Shaping an antibody against a bacterial TetR family regulator

The target, a TetR family transcriptional regulator: MADSDSRTLMLVGAINAFREHGIATTSLTEIVERSGAPRGSVYHYFPEGKGQLAGEAVAYFGRGVSAAISSMIAQSSPPEIIDAVVTIFRNSLVESDFTSSCPVAAAAVEGASTPAALTAAGESFTSWESLLTSFFWQQGQPSETAAQWATVVIASIEGATLMAKAQHTTAPLDRIGAHLKALVSAPS

The starting antibody Fv, with each chain numbered sequentially: VH: EVQLQQSGAELVRPGASVKLSCKASGYTFTSNYMHWVKQTPVHGLEWIGAIDPKSGETVYNQKFKGKATLTADISSTTAYMELRSLTSEDSAVYFCISHRDIFPYDYWGQGTTLTVSS VL: DIVMTQSPSSLAVSAGEKVTLSCKSSQSLLYELFWLNLLAWYQQKPGLSPTLLIYWASNRDSGVPDRFTGSGSGTDFTLTITSVQAEDLAVYYCKQYYDGLTFGGGTKLEIK

Co-folded model of the target and the binder:
């Protein structure tokens, strides 16, 4: 069940601002306004300010994706996992009219300005890779191939999302999705 | 390869109870909530409730509290719905649906027809 | 409980015509973490279980023809069928899966 208390509302507000225009350009005022949380509550929940909030917001999103991958693995084939992940990213682009991107990727790109967010992004990518590696291994791939596939999947979808955002079309993401499904469906 | 196999049609008398079953295969039984819905021509599809097979926790539509009881047996990967104090209004087709939270894929059983007749 | 209101309750159209079905939710179905509207559309032909057409409000399930289009966000959703064909005779349901599962009352589509 989603937690909708004021702290969580601010994390979601921050995630939405970050995915739209990045961490460095997002003010605490904007986050409060997006979240609907009380104006004075930021430093109550996040005493260290924007850096703490950014790090926790990126980690929250990263854990959400990890939970989603974990839940899908139990009952999905490799190409179904690809379809689901690509669809999540496609919907984010379309629903935002191509203004949204992955907040984990945003934190990785902006690393120097928000070290806590960069650390959370690294931990998120590591978690995602570990989950997919384990999945492909359980599906019959050798451990080295499983790790390579996990990295290719994550890197390709993240890169294609950036391309799709900049080009204002889902075409790069759709092409990568089709190719990744072919990759993970190939006999080993 | 995911399959939900429901128990066969039931003809029962008013006032009795019935226990319907839904046998799951092709996925990890504890990974999804098992939902039950009732279908009649008058009301269409009505959600009855859901059970988390892992914890045994249940959530019910208020309309069906007291009427339906949901259980699950992990060892047999089977979910059950007991309907009590049956009346003709309980005559319906009942479906089980395996579904996880926000994800798009759900799986439907074939339906069990319950007829309550004197 | 989330109430789903679907309209119209029935309609009849000629083959080749366009139809639009409406589904309204008593509260937002937007799961903001992933920007996903937790709304699906189902087709049920007589004697059969419902089959998935559209998930996450706008995504066609595999094998669903391009003439089926889902749209909308938050509380207001539509299913559009362009160039209706004879095999589209069915009852169409919307379903929310934000909190529990609840269905609209259905729309019966007949082909003249």
């Amino acid at each position: 069940m989603a937690d909708s208390d004021s702290r969580t509302l601010m994390l979601v507000g921050a995630i939405n601002a970050f995915r739209e225009h990045g961490i460095a350009t997002t003010s605490l005022t904007e986050i409060v306004e997006r979240s609907g949380a009380p104006r004075g509550s930021v430093y109550h929940y996040f005493p260290e300010g924007k850096g703490q909030l950014a790090g926790e917001a990126v980690a929250y999103f990263g854990r959400g994706v990890s939970a989603a991958i974990s839940s899908m693995i139990a009952q999905s084939s490799p190409p179904e996992i690809i379809d689901a992940v690509v669809t999540i990213f496609r919907n984010s682009l379309v629903e935002s009219d191509f203004t949204s991107s992955c907040p984990v990727a945003a934190a990785a790109v902006e690393g120097a300005s928000t070290p806590a967010a960069l650390t959370a992004a690294g931990e998120s990518f590591t978690s995602w890779e570990s989950l997919l590696t384990s999945f492909f291994w359980q599906q019959g791939q050798p451990s080295e191939t499983a790790a390579q596939w996990a990295t290719v999947v994550i890197a390709s979808i993240e890169g294609a999302t950036l391309m799709a955002k900049a080009q204002h079309t889902t075409a790069p993401l759709d092409r990568i999705g089709a190719h990744l499904k072919a990759l993970v469906s190939a006999p080993s | 390869e995911v399959q939900l196999q429901q128990s066969g049609a039931e003809l029962v008398r008013p006032g009795a109870s019935v226990k319907l079953s839904c046998k799951a295969s092709g996925y990890t039984f504890t990974s999804n909530y098992m939902h039950w819905v009732k279908q009649t021509p008058v009301h269409g599809l009505e959600w009855i409730g859901a059970i988390d097979p892992k914890s045994g926790e249940t959530v019910y539509n208020q309309k069906f509290k007291g009427k339906a009881t949901l259980t699950a047996d992990i060892s047999s990967t089977t979910a059950y719905m007991e309907l009590r104090s049956l009346t003709s209004e309980d005559s319906a087709v009942y479906f089980c649906i395996s579904h996880r939270d926000i994800f798009p894929y759900d799986y439907w059983g074939q339906g069990t027809t319950l007829t309550v007749s004197s | 409980d989330i109430v789903m209101t679907q309209s119209p309750s029935s309609l009849a159209v000629s083959a080749g015509e366009k139809v639009t079905l409406s589904c309204k939710s008593s509260q937002s179905l937007l799961y903001e973490l992933f920007w996903l509207n937790l709304l699906a559309w189902y087709q049920q032909k007589p004697g059969l279980s419902p089959t998935l057409l559209i998930y996450w409000a706008s995504n066609r399930d595999s094998g669903v023809p391009d003439r089926f289009t889902g749209s909308g966000s938050g509380t207001d959703f539509t299913l559009t069928i362009t160039s209706v064909q004879a095999e589209d005779l069915a009852v169409y349901y919307c379903k929310q899966y934000y909190d529990g599962l609840t269905f609209g009352g259905g729309t019966k589509l007949e082909i003249k």

The site is mostly helical. Light-chain CDR-L1 reaches the target's Arg19, Glu95 and a largely nonpolar patch including Tyr60, Phe61, Gly64 and Val65. CDR-L2 meets target Thr87, Ile88 and Asn91, while the heavy chain covers Ala68, Ser71, Met72 and Gln75. Every structure and binding outcome here comes from computation, not experiment.

What does heavy-chain R100Y do in the first round? Predicted binding stays about the same. In CDR-H3, Arg100 rests against target Ser71 and hydrogen-bonds to its backbone, whereas tyrosine only grazes it. Light-chain Asn59 also loses its hydrogen bond to target Asn91. The starting design remains the running best.

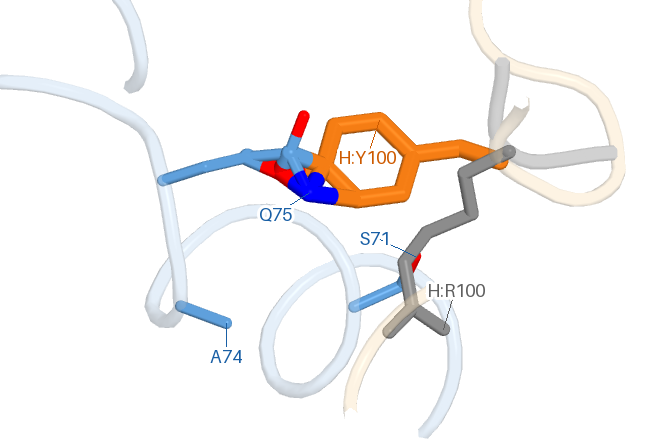
Heavy-chain R100Y near target Ser71, Ala74 and Gln75, with the old side chain gray, the new one orange and target residues blue. Only one of the repeated predictions is pictured each time, with dashes for its possible hydrogen bonds; the text goes by what most predictions agree on, which may be fewer bonds.

How does light-chain E32N fare? Again, predicted binding holds level. This CDR-L1 residue bonds to target Arg19 through its backbone, which asparagine does equally well. Heavy-chain Phe103 and Tyr105 gain contact with target Ala67 and Gln75, respectively, while light-chain Asn59 lets go of target Asn91.

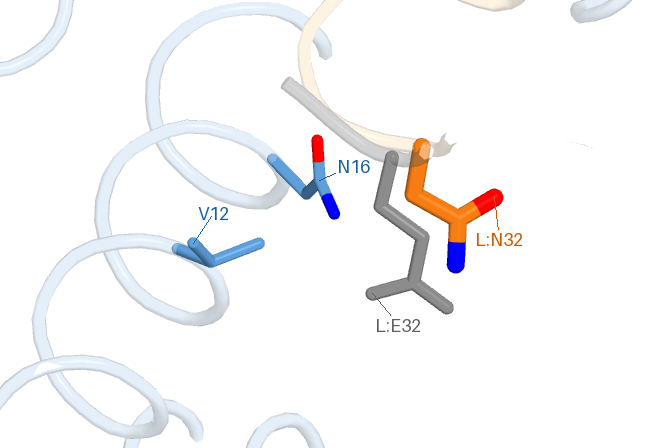
Light-chain E32N near target Val12 and Asn16.

What about heavy-chain R100S? The design is predicted to bind about as tightly as before. Serine, like tyrosine, only brushes target Ser71, so the arginine's hydrogen bond appears dispensable. The running best is unchanged.

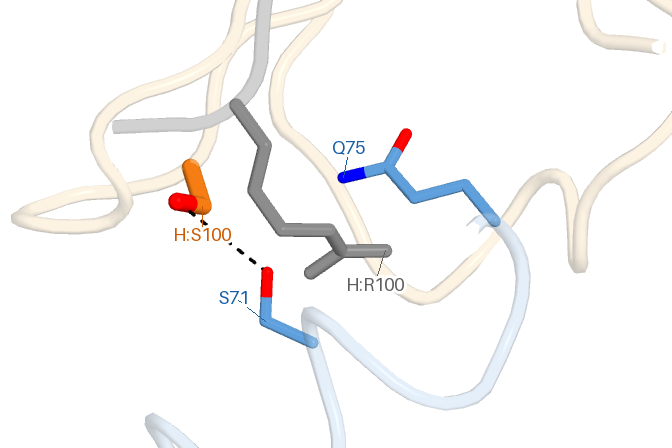
Heavy-chain R100S near target Ser71 and Gln75.

What comes of heavy-chain S31V + light-chain W56L? The pair is predicted to bind more tightly and becomes the running best. In CDR-H1, valine gives target Ala74 a nonpolar partner where serine hardly reached. In CDR-L2, leucine gives up tryptophan's contact with target Thr87 and Ile88, and its backbone bonds to Asn91. Heavy-chain Phe103 now meets target Gln75, and light-chain Tyr55 meets target Thr87. Either swap could be responsible.

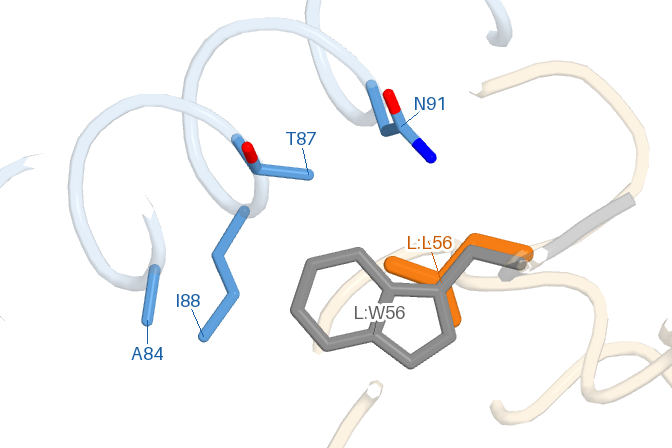
Light-chain W56L near target Ala84, Thr87, Ile88 and Asn91.

How does heavy-chain V31I + light-chain W35Q turn out? It is predicted to bind far more weakly, and no reliable arrangement of the complex emerges. Val31 had rested on target Ala74, while Trp35 in CDR-L1 had bonded to target Asn16 and lain against Arg19, Ser92 and Glu95. Losing that broad ring may matter, though isoleucine's extra bulk could too.

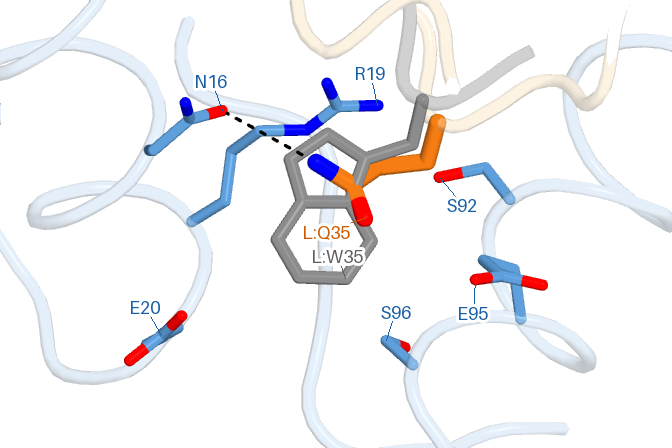
Light-chain W35Q near target Asn16, Arg19, Ser92 and Glu95.

And heavy-chain Y105W + light-chain L56R? Predicted binding is much weaker, with no trustworthy placement on the target. Tyr105 in CDR-H3 had only skimmed target Asp83 and Ala84, and Leu56 had bonded to target Asn91. One swap adds bulk, and the other brings a charge near a partly nonpolar surface.

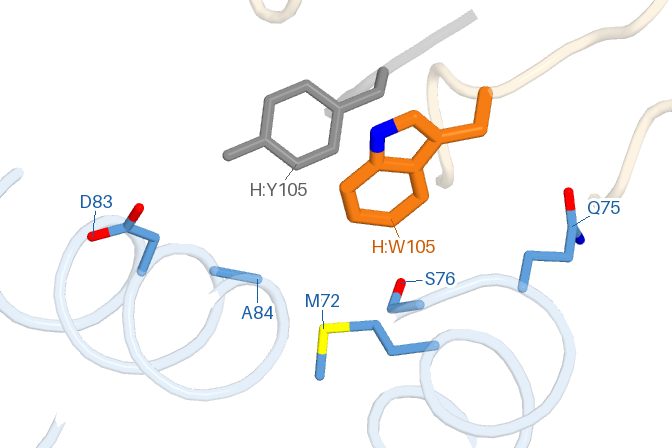
Heavy-chain Y105W near target Met72, Gln75, Asp83 and Ala84.

What happens with heavy-chain Y27W + light-chain Y55G? This design is predicted to bind far more weakly. In CDR-H1, tryptophan extends tyrosine's contact with target Gln75 to Ala74 and Ser76. Heavy-chain Tyr105 gains a hydrogen bond to target Asp83, and light-chain Leu36 reaches target Ser92. However, glycine removes the framework ring that lay against target Thr87 and may leave neighboring CDR-L2 less supported.

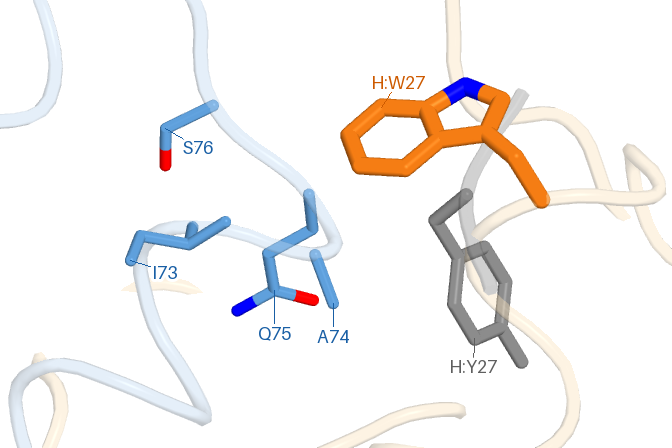
Heavy-chain Y27W near target Ala74, Gln75 and Ser76, with the old binder overlaid on the new pose.

Where does heavy-chain Y105F + light-chain L56R lead? To much weaker predicted binding, without a dependable model of the complex. Phenylalanine merely removes a hydroxyl from a residue at the fringe of target Asp83 and Ala84. Arginine, replacing the leucine beside target Asn91, is common to both rounds that change position 105, making it the likelier cause.

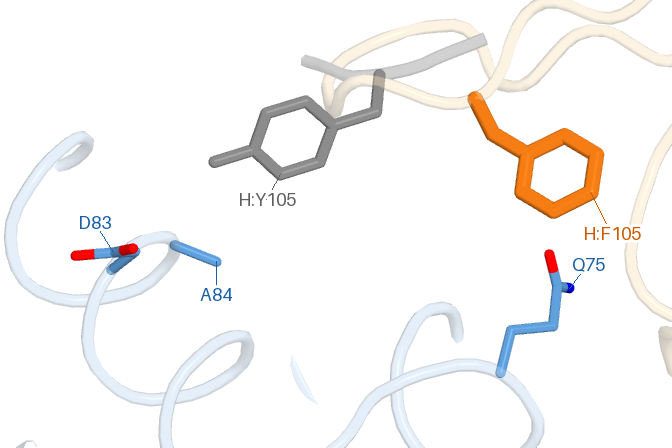
Heavy-chain Y105F near target Gln75, Asp83 and Ala84.

What is the effect of heavy-chain F103S + light-chain W35H? The antibody is predicted to bind far more weakly, and in a different orientation. Phe103 in CDR-H3 had covered target Met72 and Gln75, but serine only brushes Ser70. Histidine keeps none of Trp35's contacts with the target. Removing a large aromatic from each chain may leave too little to hold the original position.

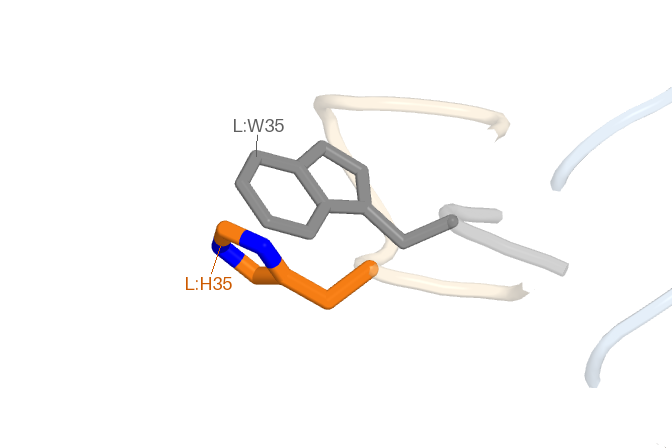
Light-chain W35H, with the old binder overlaid on the new pose and no target residue close enough to draw.

What does light-chain W35N do alone? It is predicted to bind more weakly. Asparagine still touches target Ser92 and Glu95 but lacks tryptophan's hydrogen bond to Asn16 and contact with Arg19. Heavy-chain Phe103 also leaves target Gln75. These losses may explain the decline in this background.

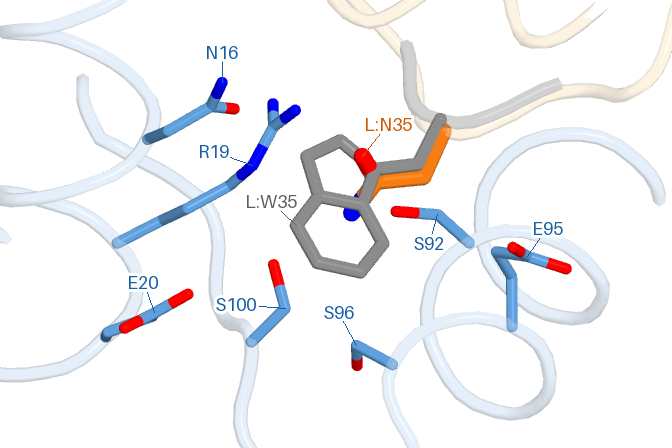
Light-chain W35N near target Asn16, Arg19, Ser92 and Glu95.

How about heavy-chain T28A + light-chain N37D? Predicted binding weakens. Position 28 only grazes target Ala74 with either side chain. In CDR-L1, Asn37 had hydrogen-bonded to target Glu95, and aspartate instead puts two negative charges together. Repulsion is the likely cause, despite a new contact between light-chain Tyr31 and target Met1.

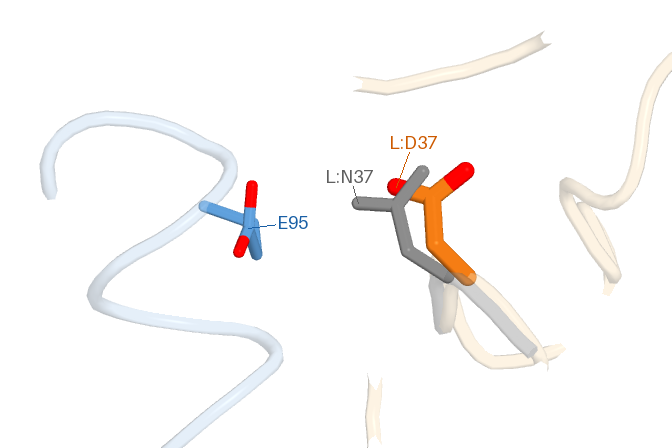
Light-chain N37D beside target Glu95.

What follows from heavy-chain K54E + light-chain Y98L? The result is predicted to bind more tightly, and both swaps join the running best. Neither position, in CDR-H2 and CDR-L3 respectively, holds a lasting contact with the target before or after, and light-chain Tyr55 loses touch with target Thr87. The contacts do not explain the gain.

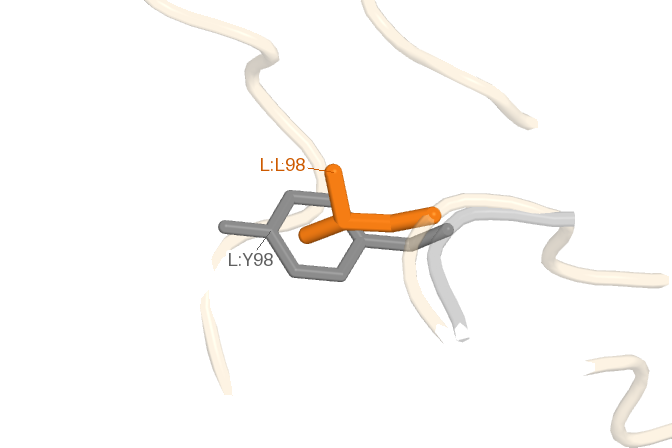
Light-chain Y98L, with no target residue close enough to draw.

How does light-chain L30I + L33E perform? It is predicted to bind much more weakly, with no convincing fit to the target. In CDR-L1, Leu30 had leaned on target Glu95, while Leu33 had nestled against target Tyr60 and Phe61 and bonded to Arg19 through its backbone. A carboxylate probably suits those rings poorly, although isoleucine's different branching may contribute.

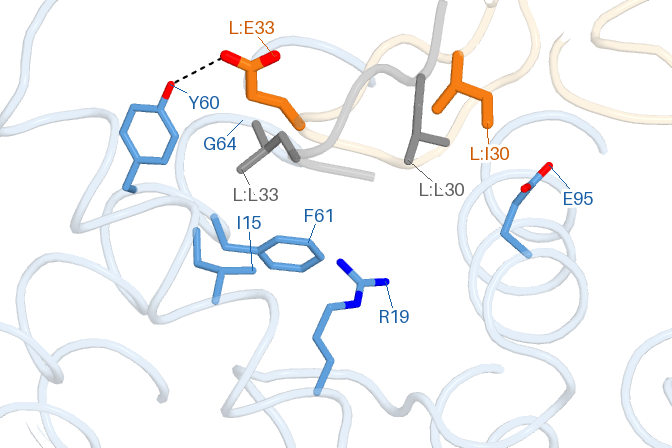
Light-chain L30I + L33E near target Arg19, Tyr60, Phe61 and Glu95.

What does light-chain W35N do on the current running best? Here it is predicted to bind more tightly, and it is carried forward. Asparagine again keeps target Ser92 and Glu95 while giving up Asn16 and Arg19, and light-chain Phe34 leaves target Ile88. In this background, tryptophan touches target Asn16 without a hydrogen bond, so it may be cheaper to lose. That does not fully explain the reversal.

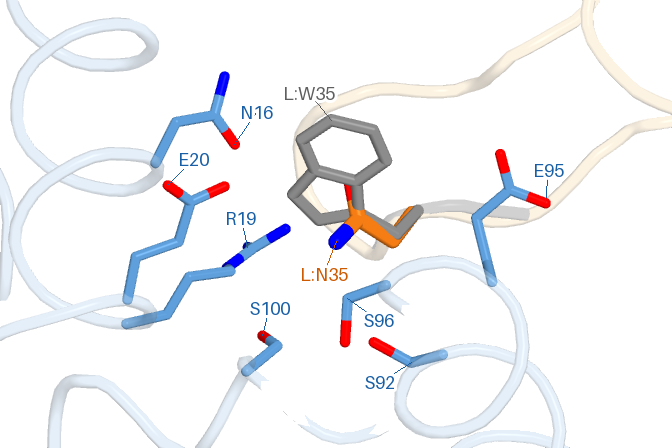
Light-chain W35N near target Asn16, Arg19, Ser92 and Glu95.

What about heavy-chain Y105F + light-chain L56W? Predicted binding is essentially unchanged, so neither swap is kept. Phe105 meets target Met72 and Gln75 where tyrosine had no lasting contact, and Trp56 trades the backbone bond to target Asn91 for contact with Thr87 and Ile88. Light-chain Phe34 regains target Ile88, and light-chain Asn35 takes over from its backbone in bonding to target Ser92. Heavy-chain Val31 loses target Gln75. Gains and losses seem to cancel.

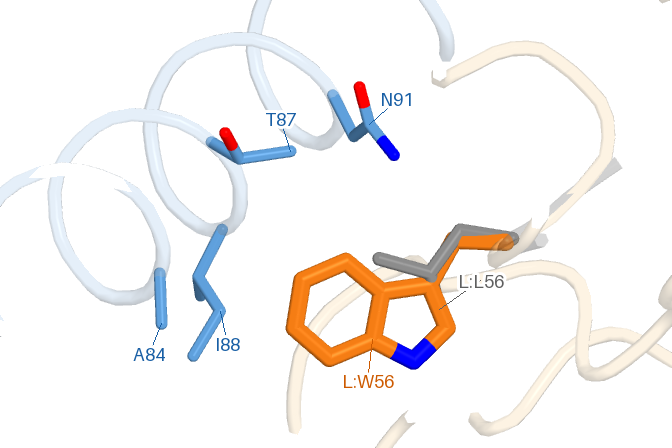
Light-chain L56W near target Ala84, Thr87, Ile88 and Asn91.

And heavy-chain Y105F by itself? It is predicted to bind more weakly. Neither ring engages the target consistently, yet heavy-chain Val31 loses target Gln75 and light-chain Leu56 loses its bond to target Asn91. The hydroxyl may help indirectly.

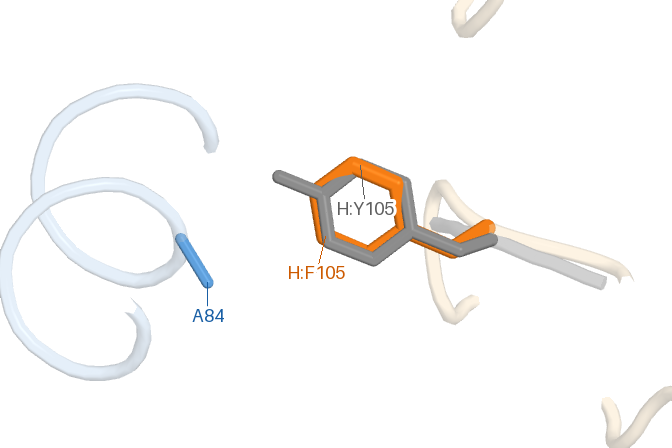
Heavy-chain Y105F near target Ala84.

The overall best carries heavy-chain S31V + K54E and light-chain W35N + W56L + Y98L. It is predicted to bind far more tightly than the start, with moderate confidence in the modelled interface.

Its sequence: VH: EVQLQQSGAELVRPGASVKLSCKASGYTFTVNYMHWVKQTPVHGLEWIGAIDPESGETVYNQKFKGKATLTADISSTTAYMELRSLTSEDSAVYFCISHRDIFPYDYWGQGTTLTVSS VL: DIVMTQSPSSLAVSAGEKVTLSCKSSQSLLYELFNLNLLAWYQQKPGLSPTLLIYLASNRDSGVPDRFTGSGSGTDFTLTITSVQAEDLAVYYCKQYLDGLTFGGGTKLEIK

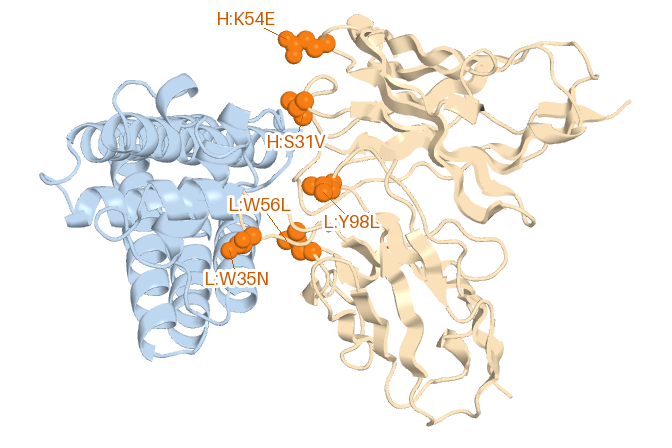
The final complex, with the target pale blue, the binder pale orange and changed side chains as orange spheres.

So what does this target want? The predictions favor nonpolar light-chain Leu33 and Phe34 against the target's Tyr60 to Val65 patch, and light-chain Leu36 against target Ile88 and Asn91. Target Arg19 bonds to the light-chain backbone at 32 and 33. Target Glu95 suits neutral partners, namely light-chain Leu30, Asn35, Asn37 and framework Ser73, though the choice of asparagine or tryptophan at 35 depends on the background. Target Asn91 bonds to light-chain Asn59 and the backbone of Leu56. Around target Met72, Ala74 and Gln75, the favored heavy-chain residues are nonpolar Val31, hydrogen-bonding Asn32 and aromatic Phe103, while position 100 is tolerant.

The predictions disfavor removing the hydroxyl of heavy-chain Tyr105 on its own. On evidence from paired swaps, they also disfavor acids at light-chain 33 and 37, arginine at light-chain 56, and stripping the rings from heavy-chain 103 or light-chain 55.